Engineer: The target is VapC, a bacterial ribonuclease, and the site is a mostly helical surface with adjoining loops. The binder is an 87-residue minibinder.

Target sequence: MYLVDTNVISEIRKQGRANKGVLGFFHAATRDDIDLYLSVVTVGELRRGVELIRHRGDEPQATRLEKWLNTVLQEFGQNILPVDEEIGQVWGRLRVPQPEHALDKLIAATALIHDLTVVTRNVDDFAGTGARVLNPFQ

Starting binder: QRRSPRQRRLILRFALLFLGYGGAAMSEDDFDEMIAALRELEEEDLDDLIEALSAAAEALMADEDPDEAFRRLMRRLRRIVRRSRRR

This is the structural model for those sequences.
């Protein structure tokens, strides 16, 4: 089962210009009935993207992206994974000796606890965490 | 066999990949109507949805014109929804 990162979710907003590998990933997951999850961290990153557009004054685009985001989150529902104490403990361990990429390491901790494969463009940001990582981009 | 609630959600998530906002985008009301209709499809219409989505994905992976592939998908989705409503 997969834990889908922000850059993969954001890719689907490009409609017919989405990366072919990302399209193939979602197609294969649907065909093979492989469930998909999001970290609450990814929800926060997606919301931040909407609020940046709103802050810049592009309210029509911010409203459109907000509608899309809310629909996506509704469809994920119970598959949006929170950060609990167990994940927090793993996260602390992953930030030693290198504290960098703290949010990616929180996603990795979530994946380790739930036995998920992280799906992301940024494989190197997960190096050394022990999490399984898949880059669908081609 | 009938699809599980999980399988239906997965199919709808796949549909959202193509309904994402941008380009020649749907109005907000049309988007809401499409999503609501897709959630309520009967099994035979759901099969047609899966075929339409798979064909669009395969066309894009085969380097067909993205705009043509998207327009074709949207025509098929609207046809499925109109047919579903007539029942």
């Amino acid at each position: 089962m997969y834990l889908v990162d922000t850059n993969v979710i954001s890719e689907i907003r490009k409609q017919g210009r989405a990366n072919k590998g990302v399209l193939g990933f979602f197609h294969a997951a649907t065909r093979d009935d492989i469930d998909l999850y999001l970290s609450v961290v990814t929800v926060g990153e997606l919301r931040r993207g909407v609020e940046l557009i709103r802050h810049r004054g592009d309210e029509p685009q911010a409203t459109r992206l907000e509608k899309w985001l809310n629909t996506v989150l509704q469809e994920f529902g119970q598959n949006i994974l929170p950060v609990d104490e167990e994940i927090g403990q793993v996260w602390g361990r992953l930030r030693v000796p290198q504290p960098e990429h703290a949010l990616d390491k929180l996603i990795a901790a979530t994946a380790l606890i739930h036995d998920l494969t992280v799906v992301t463009r940024n494989v190197d940001d997960f190096a050394g965490t022990g999490a399984r990582v898949l880059n669908p981009f081609q | 066999q009938r699809r599980s609630p999980r399988q239906r959600r997965l199919i709808l998530r796949f549909a959202l990949l193509f309904l994402g906002y941008g380009g020649a985008a749907m109005s907000e009301d049309d988007f809401d109507e499409m999503i609501a209709a897709l959630r309520e499809l009967e099994e035979e219409d759901l099969d047609d949805l899966i075929e339409a989505l798979s064909a669009a994905a395969e066309a894009l992976m085969a380097d067909e014109d993205p705009d043509e592939a998207f327009r074709r998908l949207m025509r098929r989705l609207r046809r499925i929804v109109r047919r579903s409503r007539r029942r």

How do they meet?

Analyst: Binder helix 1 lies against nonpolar target residues, including I12, F26 and V72. Helix 2 meets target T71 and E75, and helix 3 meets target L23 and H27. Every structure and binding effect here is computed, not measured, resting on a model's assessment of the interface. Each step is compared with the baseline, the best design so far.

Engineer: What does A57→L do in binder helix 3?

Analyst: Predicted binding is about the same. Alanine rests against target H27, and leucine also reaches L23, but some contacts elsewhere drop away. The starting design remains the baseline.

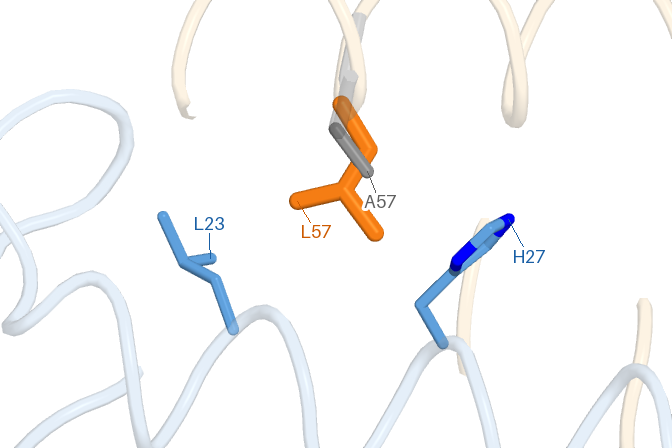
A57→L beside target L23 and H27, with the old side chain gray, the new one orange and target residues blue. Dashes in these pictures mark polar contacts in a single prediction; the text goes by what most predictions agree on, which may be fewer bonds.

Engineer: And E58→R together with D63→K?

Analyst: The pair weakens predicted binding. Binder E58 only grazes target H27, while binder D63 forms a salt bridge with target K20. Lysine could repel that partner, but the variant has no reliable pose, and this step cannot separate the mutations.

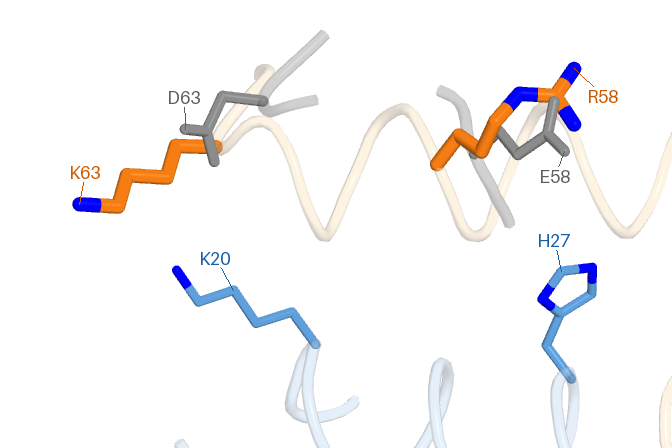
D63→K and E58→R with target K20 and H27.

Engineer: What about I35→V in helix 2?

Analyst: There is little change in predicted binding. Valine is one carbon smaller yet still meets target T71, so either branched side chain seems adequate. The baseline keeps isoleucine.

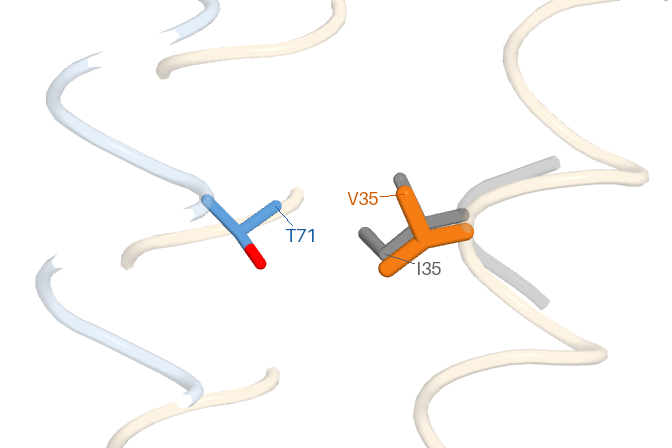
I35→V beside target T71.

Engineer: How does R13→Q in helix 1 fare?

Analyst: Predicted binding holds level, so it is not kept. Glutamine loses arginine's salt bridge to target D35 but retains the contact with F76 and the hydrogen bond to E75's backbone. Binder R9 now pairs with target D35, which may compensate.

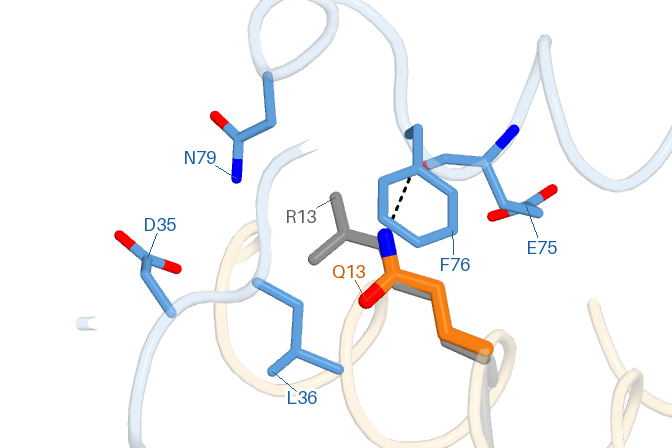
R13→Q among target D35, E75 and F76.

Engineer: And reversing that charge, with R13→E?

Analyst: Again the prediction hardly moves, and the baseline stands. Glutamate keeps only the contact with target F76, while binder R9 once more takes over the bridge to target D35. Arginine's charge appears dispensable here.

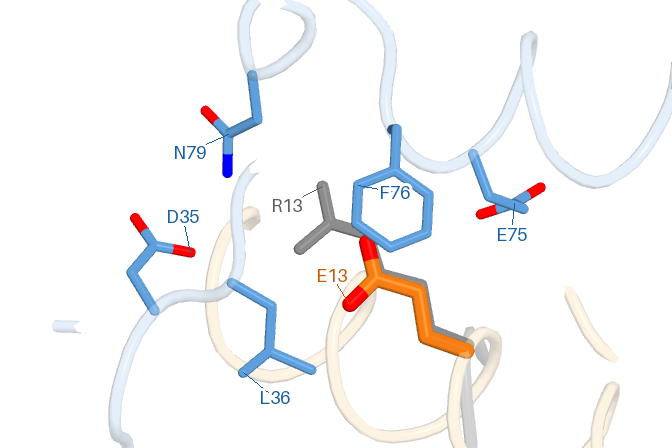
R13→E among target D35, E75 and F76.

Engineer: What does E58→R do alone?

Analyst: It leaves predicted binding essentially unchanged and is not retained. A marginal contact with target H27 gives way to no steady contact. The earlier pair's loss therefore points to D63→K, alone or in combination.

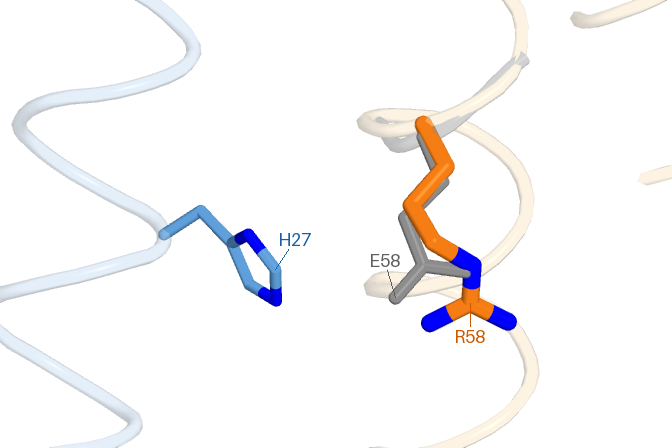
E58→R near target H27.

Engineer: What about L10→Y in helix 1?

Analyst: Binding is predicted to be weaker. Leucine nestles among target T30, D33, I34 and L36. Tyrosine's larger, polar-tipped ring may not fit there, though no dependable pose is available to show it.

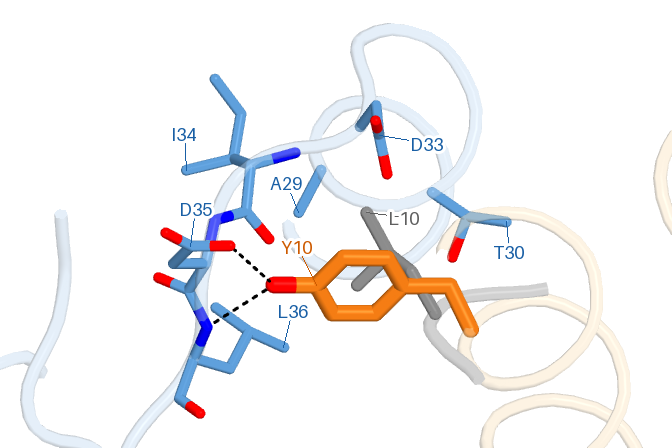
L10→Y among target T30, D33, I34 and L36.

Engineer: How about R9→E with D32→S?

Analyst: Predicted binding is weaker, and the binder's placement becomes uncertain. Binder R9 lies at the edge of target E75, where glutamate might be repelled. Serine cannot replace binder D32's salt bridge to target K67. Either mutation could be responsible.

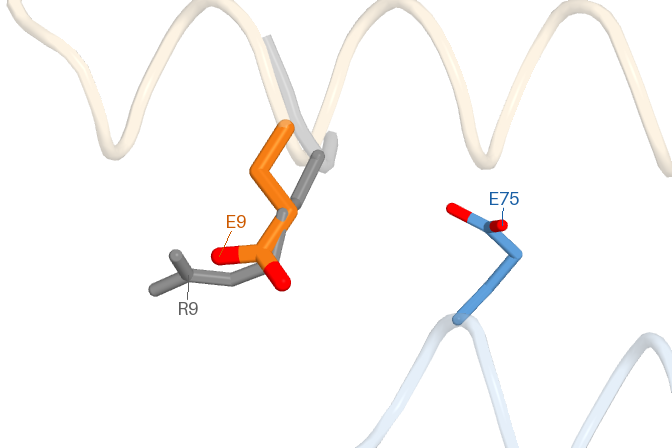
R9→E near target E75.

Engineer: What happens with F70→W in helix 4?

Analyst: The predicted strength stays much the same. Phenylalanine has no steady target contact, whereas tryptophan reaches target Q15. Helix 1 both gains and loses contacts, and the baseline does not change.

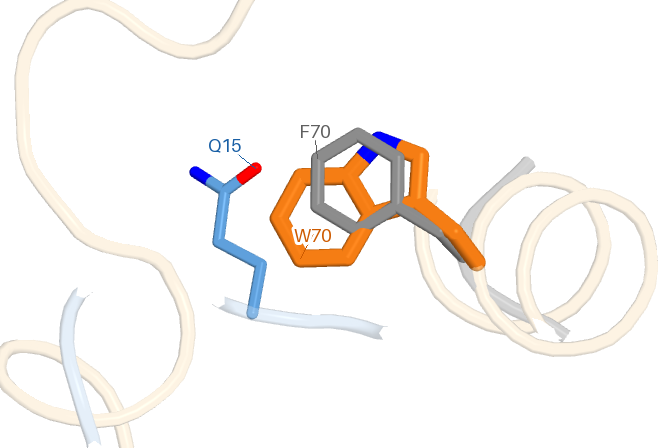
F70→W beside target Q15.

Engineer: And L60→T with M61→W in helix 3?

Analyst: Together they give weaker predicted binding, with no trustworthy pose. Binder L60 rests on target L23, and binder M61 skims target K20, G24 and H27. Threonine may sacrifice nonpolar contact, or tryptophan may crowd the target helix.

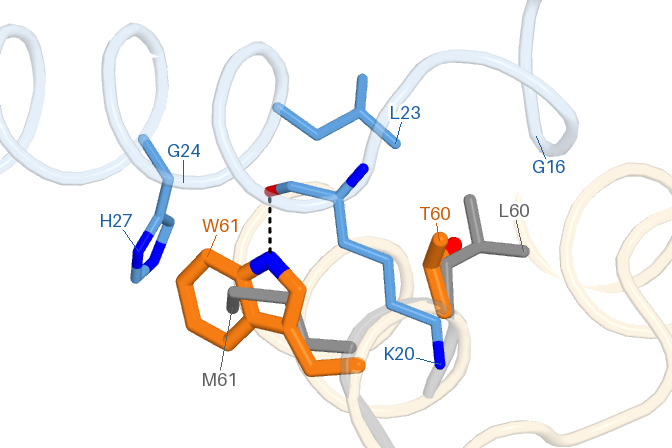
M61→W and L60→T with target K20, L23, G24 and H27.

Engineer: What does L19→P do in helix 1?

Analyst: Predicted binding is stronger, and this becomes the baseline. Leucine has no steady partner, while proline sits against target Q15 and makes a backbone hydrogen bond to it. The pose also shifts: binder R3 pairs with target E75, and binder R9 replaces R6 in bridging to target D33. Proline restricts the backbone, so the benefit may come from reseating the helix as much as from the local contact.

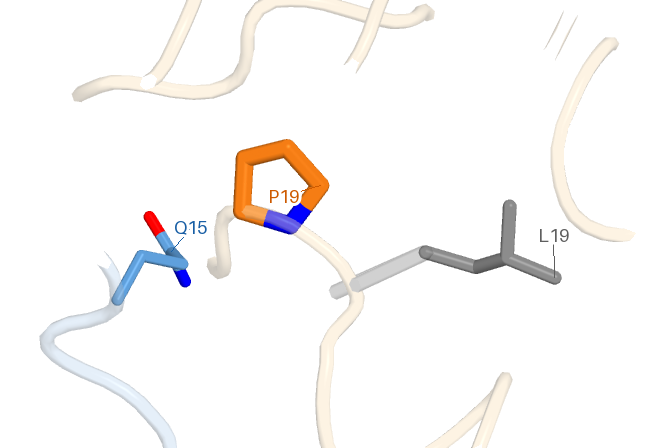
L19→P near target Q15, with the old binder laid onto the new pose.

Engineer: From there, what about R3→S with M61→E?

Analyst: This step weakens predicted binding. Serine loses binder R3's salt bridge to target E75. Glutamate keeps methionine's contacts with target L23, G24 and H27 and adds a hydrogen bond to H27, but places a charge against a partly nonpolar patch. Either could carry the cost.

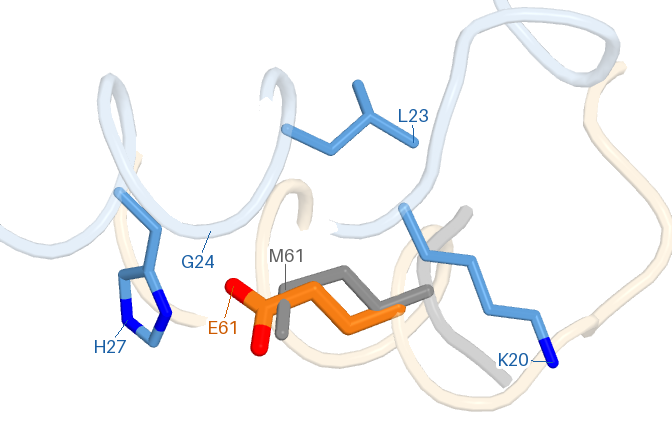
M61→E beside target K20, L23, G24 and H27.

Engineer: And F18→Y with Y21→F in helix 1?

Analyst: Stronger binding is predicted, and both join the baseline. Beforehand, binder F18 brushes target Q15 and W68, and binder Y21 lies against target R64 and L65. Neither new ring has a steady target contact. Elsewhere, binder G20 gains a backbone hydrogen bond with target G16, and binder F31 meets target W68. The benefit may be indirect and cannot be assigned to either mutation.

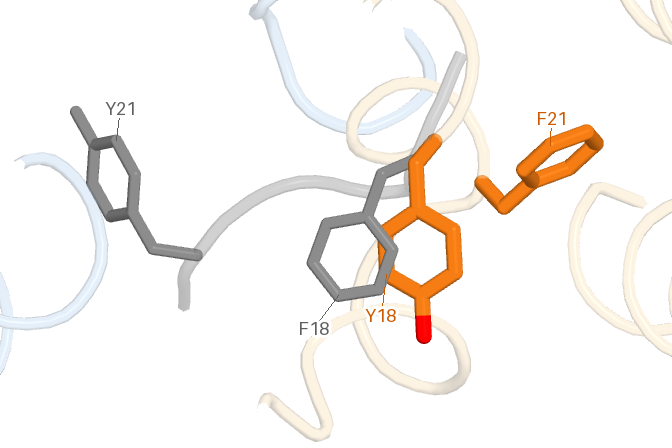
Y21→F and F18→Y, with the old binder laid onto the new pose.

Engineer: How does S54→D in helix 3 fare?

Analyst: It comes out weaker in the prediction. Serine hardly reaches target H27, while aspartate contacts it and forms a salt bridge with target R31. However, hydrogen bonds from binder R8 and G20 to the target backbone disappear, which may outweigh the new bridge.

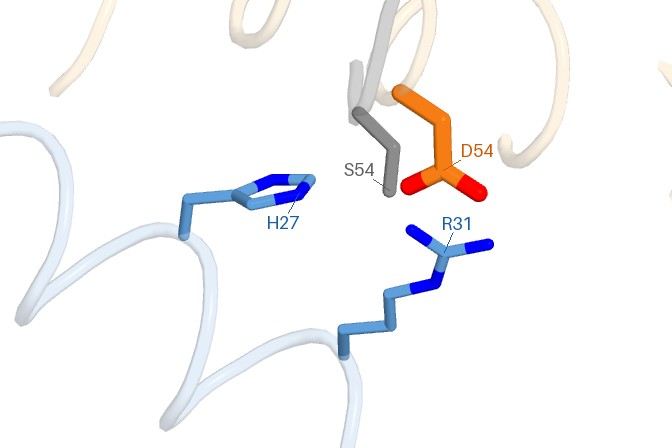
S54→D with target H27 and R31.

Engineer: What about A15→W in helix 1?

Analyst: Predicted binding is far weaker. Alanine sits close enough to make a backbone hydrogen bond to target W68. Tryptophan probably cannot fit so tight an approach, although the variant's pose is too uncertain to confirm a clash.

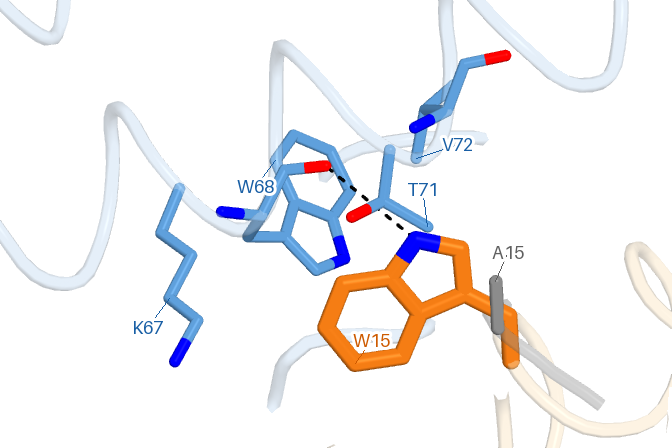
A15→W among target K67, W68, T71 and V72.

Engineer: And L16→I with M61→A?

Analyst: Much weaker binding is predicted. Binder L16 spans target I12, F26, W68 and V72, whereas isoleucine, branching nearer the backbone, keeps only the first two. Alanine gives up methionine's close contact with target L23 and G24. Both mutations thin the nonpolar packing, so neither takes the blame alone.

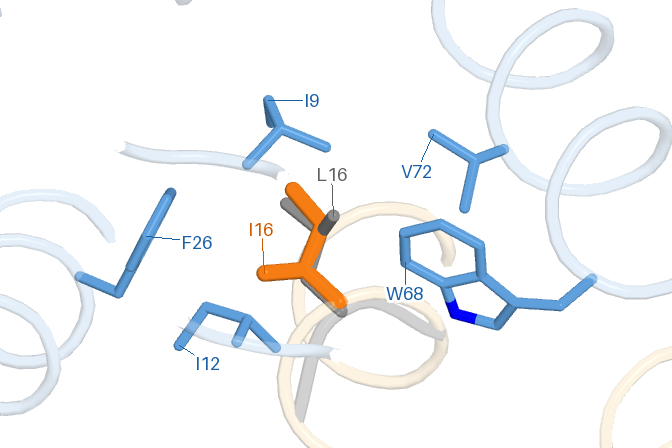
L16→I among target I12, F26, W68 and V72.

Engineer: What does R13→F do?

Analyst: It makes predicted binding far stronger and enters the baseline. In the current pose, arginine lies against target A29, T30 and L36, hydrogen bonding to T30 and the backbone of I34. Phenylalanine instead settles against target F26, H27 and T30, where a ring plausibly suits the aromatic neighbors. Glutamine and glutamate bring no gain here, suggesting that removing arginine is not enough, though those comparisons belong to the earlier pose.

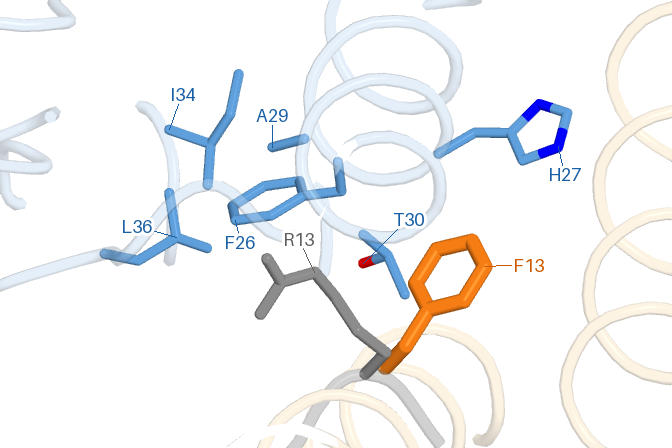
R13→F among target F26, H27, T30 and I34.

Engineer: How about R39→T in helix 2?

Analyst: Predicted binding weakens. Arginine makes a hydrogen bond to target Q74 and a salt bridge to E75. Threonine, short and neutral, keeps neither, and binder L16 also loses touch with target W68.

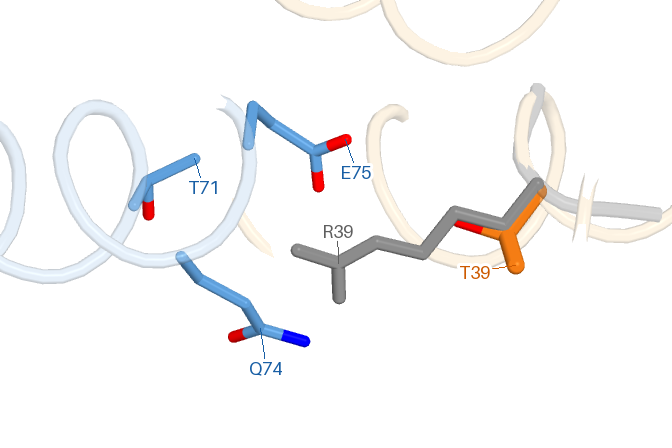
R39→T near target T71, Q74 and E75.

Engineer: And I11→A in helix 1?

Analyst: The prediction is about even, so isoleucine stays. Alanine still touches target E75, suggesting that the extra bulk contributes little.

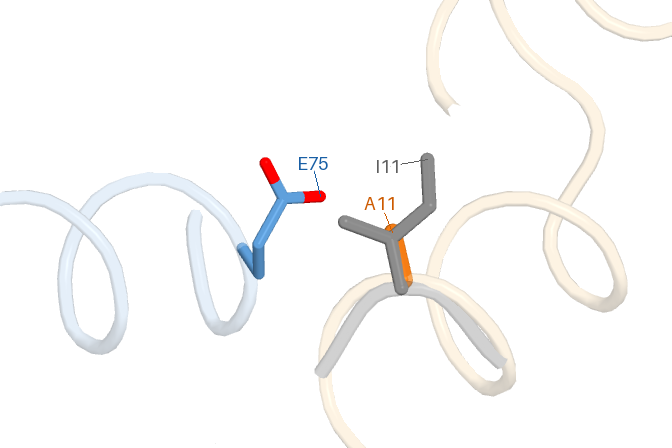
I11→A beside target E75.

Engineer: Which design ranks best overall?

Analyst: The one carrying R13→F, F18→Y, L19→P and Y21→F. Its predicted binding is far stronger than the starting design's, and its interface is modelled with confidence.

Final binder: QRRSPRQRRLILFFALLYPGFGGAAMSEDDFDEMIAALRELEEEDLDDLIEALSAAAEALMADEDPDEAFRRLMRRLRRIVRRSRRR

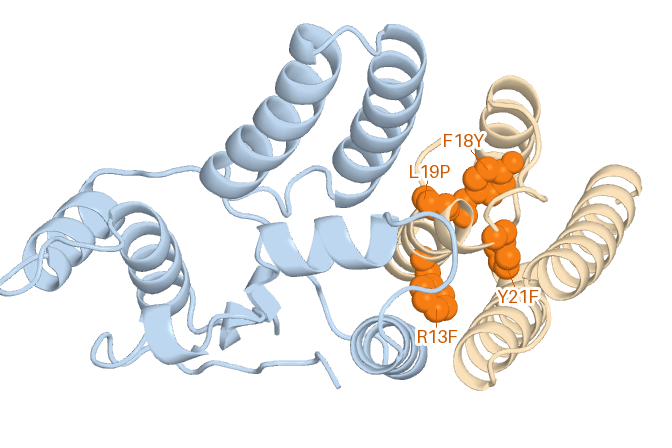
The whole final complex, with the target pale blue, the binder pale orange and side chains that differ from the start as orange spheres.

Engineer: So what does this target want from a binder?

Analyst: The predictions favor a nonpolar center on binder helix 1: an aromatic ring at position 13 against target F26, H27 and T30, a small residue at 15 beside target W68, and proline at 19. They also favor binder Y18 and F21 as a pair. Binder L16, reaching across to target W68 and V72, and binder M61, against target L23, look worth keeping, though that evidence comes from combined mutations.

Around this center, they favor complementary charges: binder R39 facing target E75 and, less certainly, binder R3 at the same partner and binder D63 facing target K20. Binder positions 11 and 35 tolerate smaller side chains. The predictions argue against bulk at binder position 15, tyrosine at 10 in the starting pose, and aspartate at 54, where a new salt bridge comes with lost hydrogen bonds elsewhere.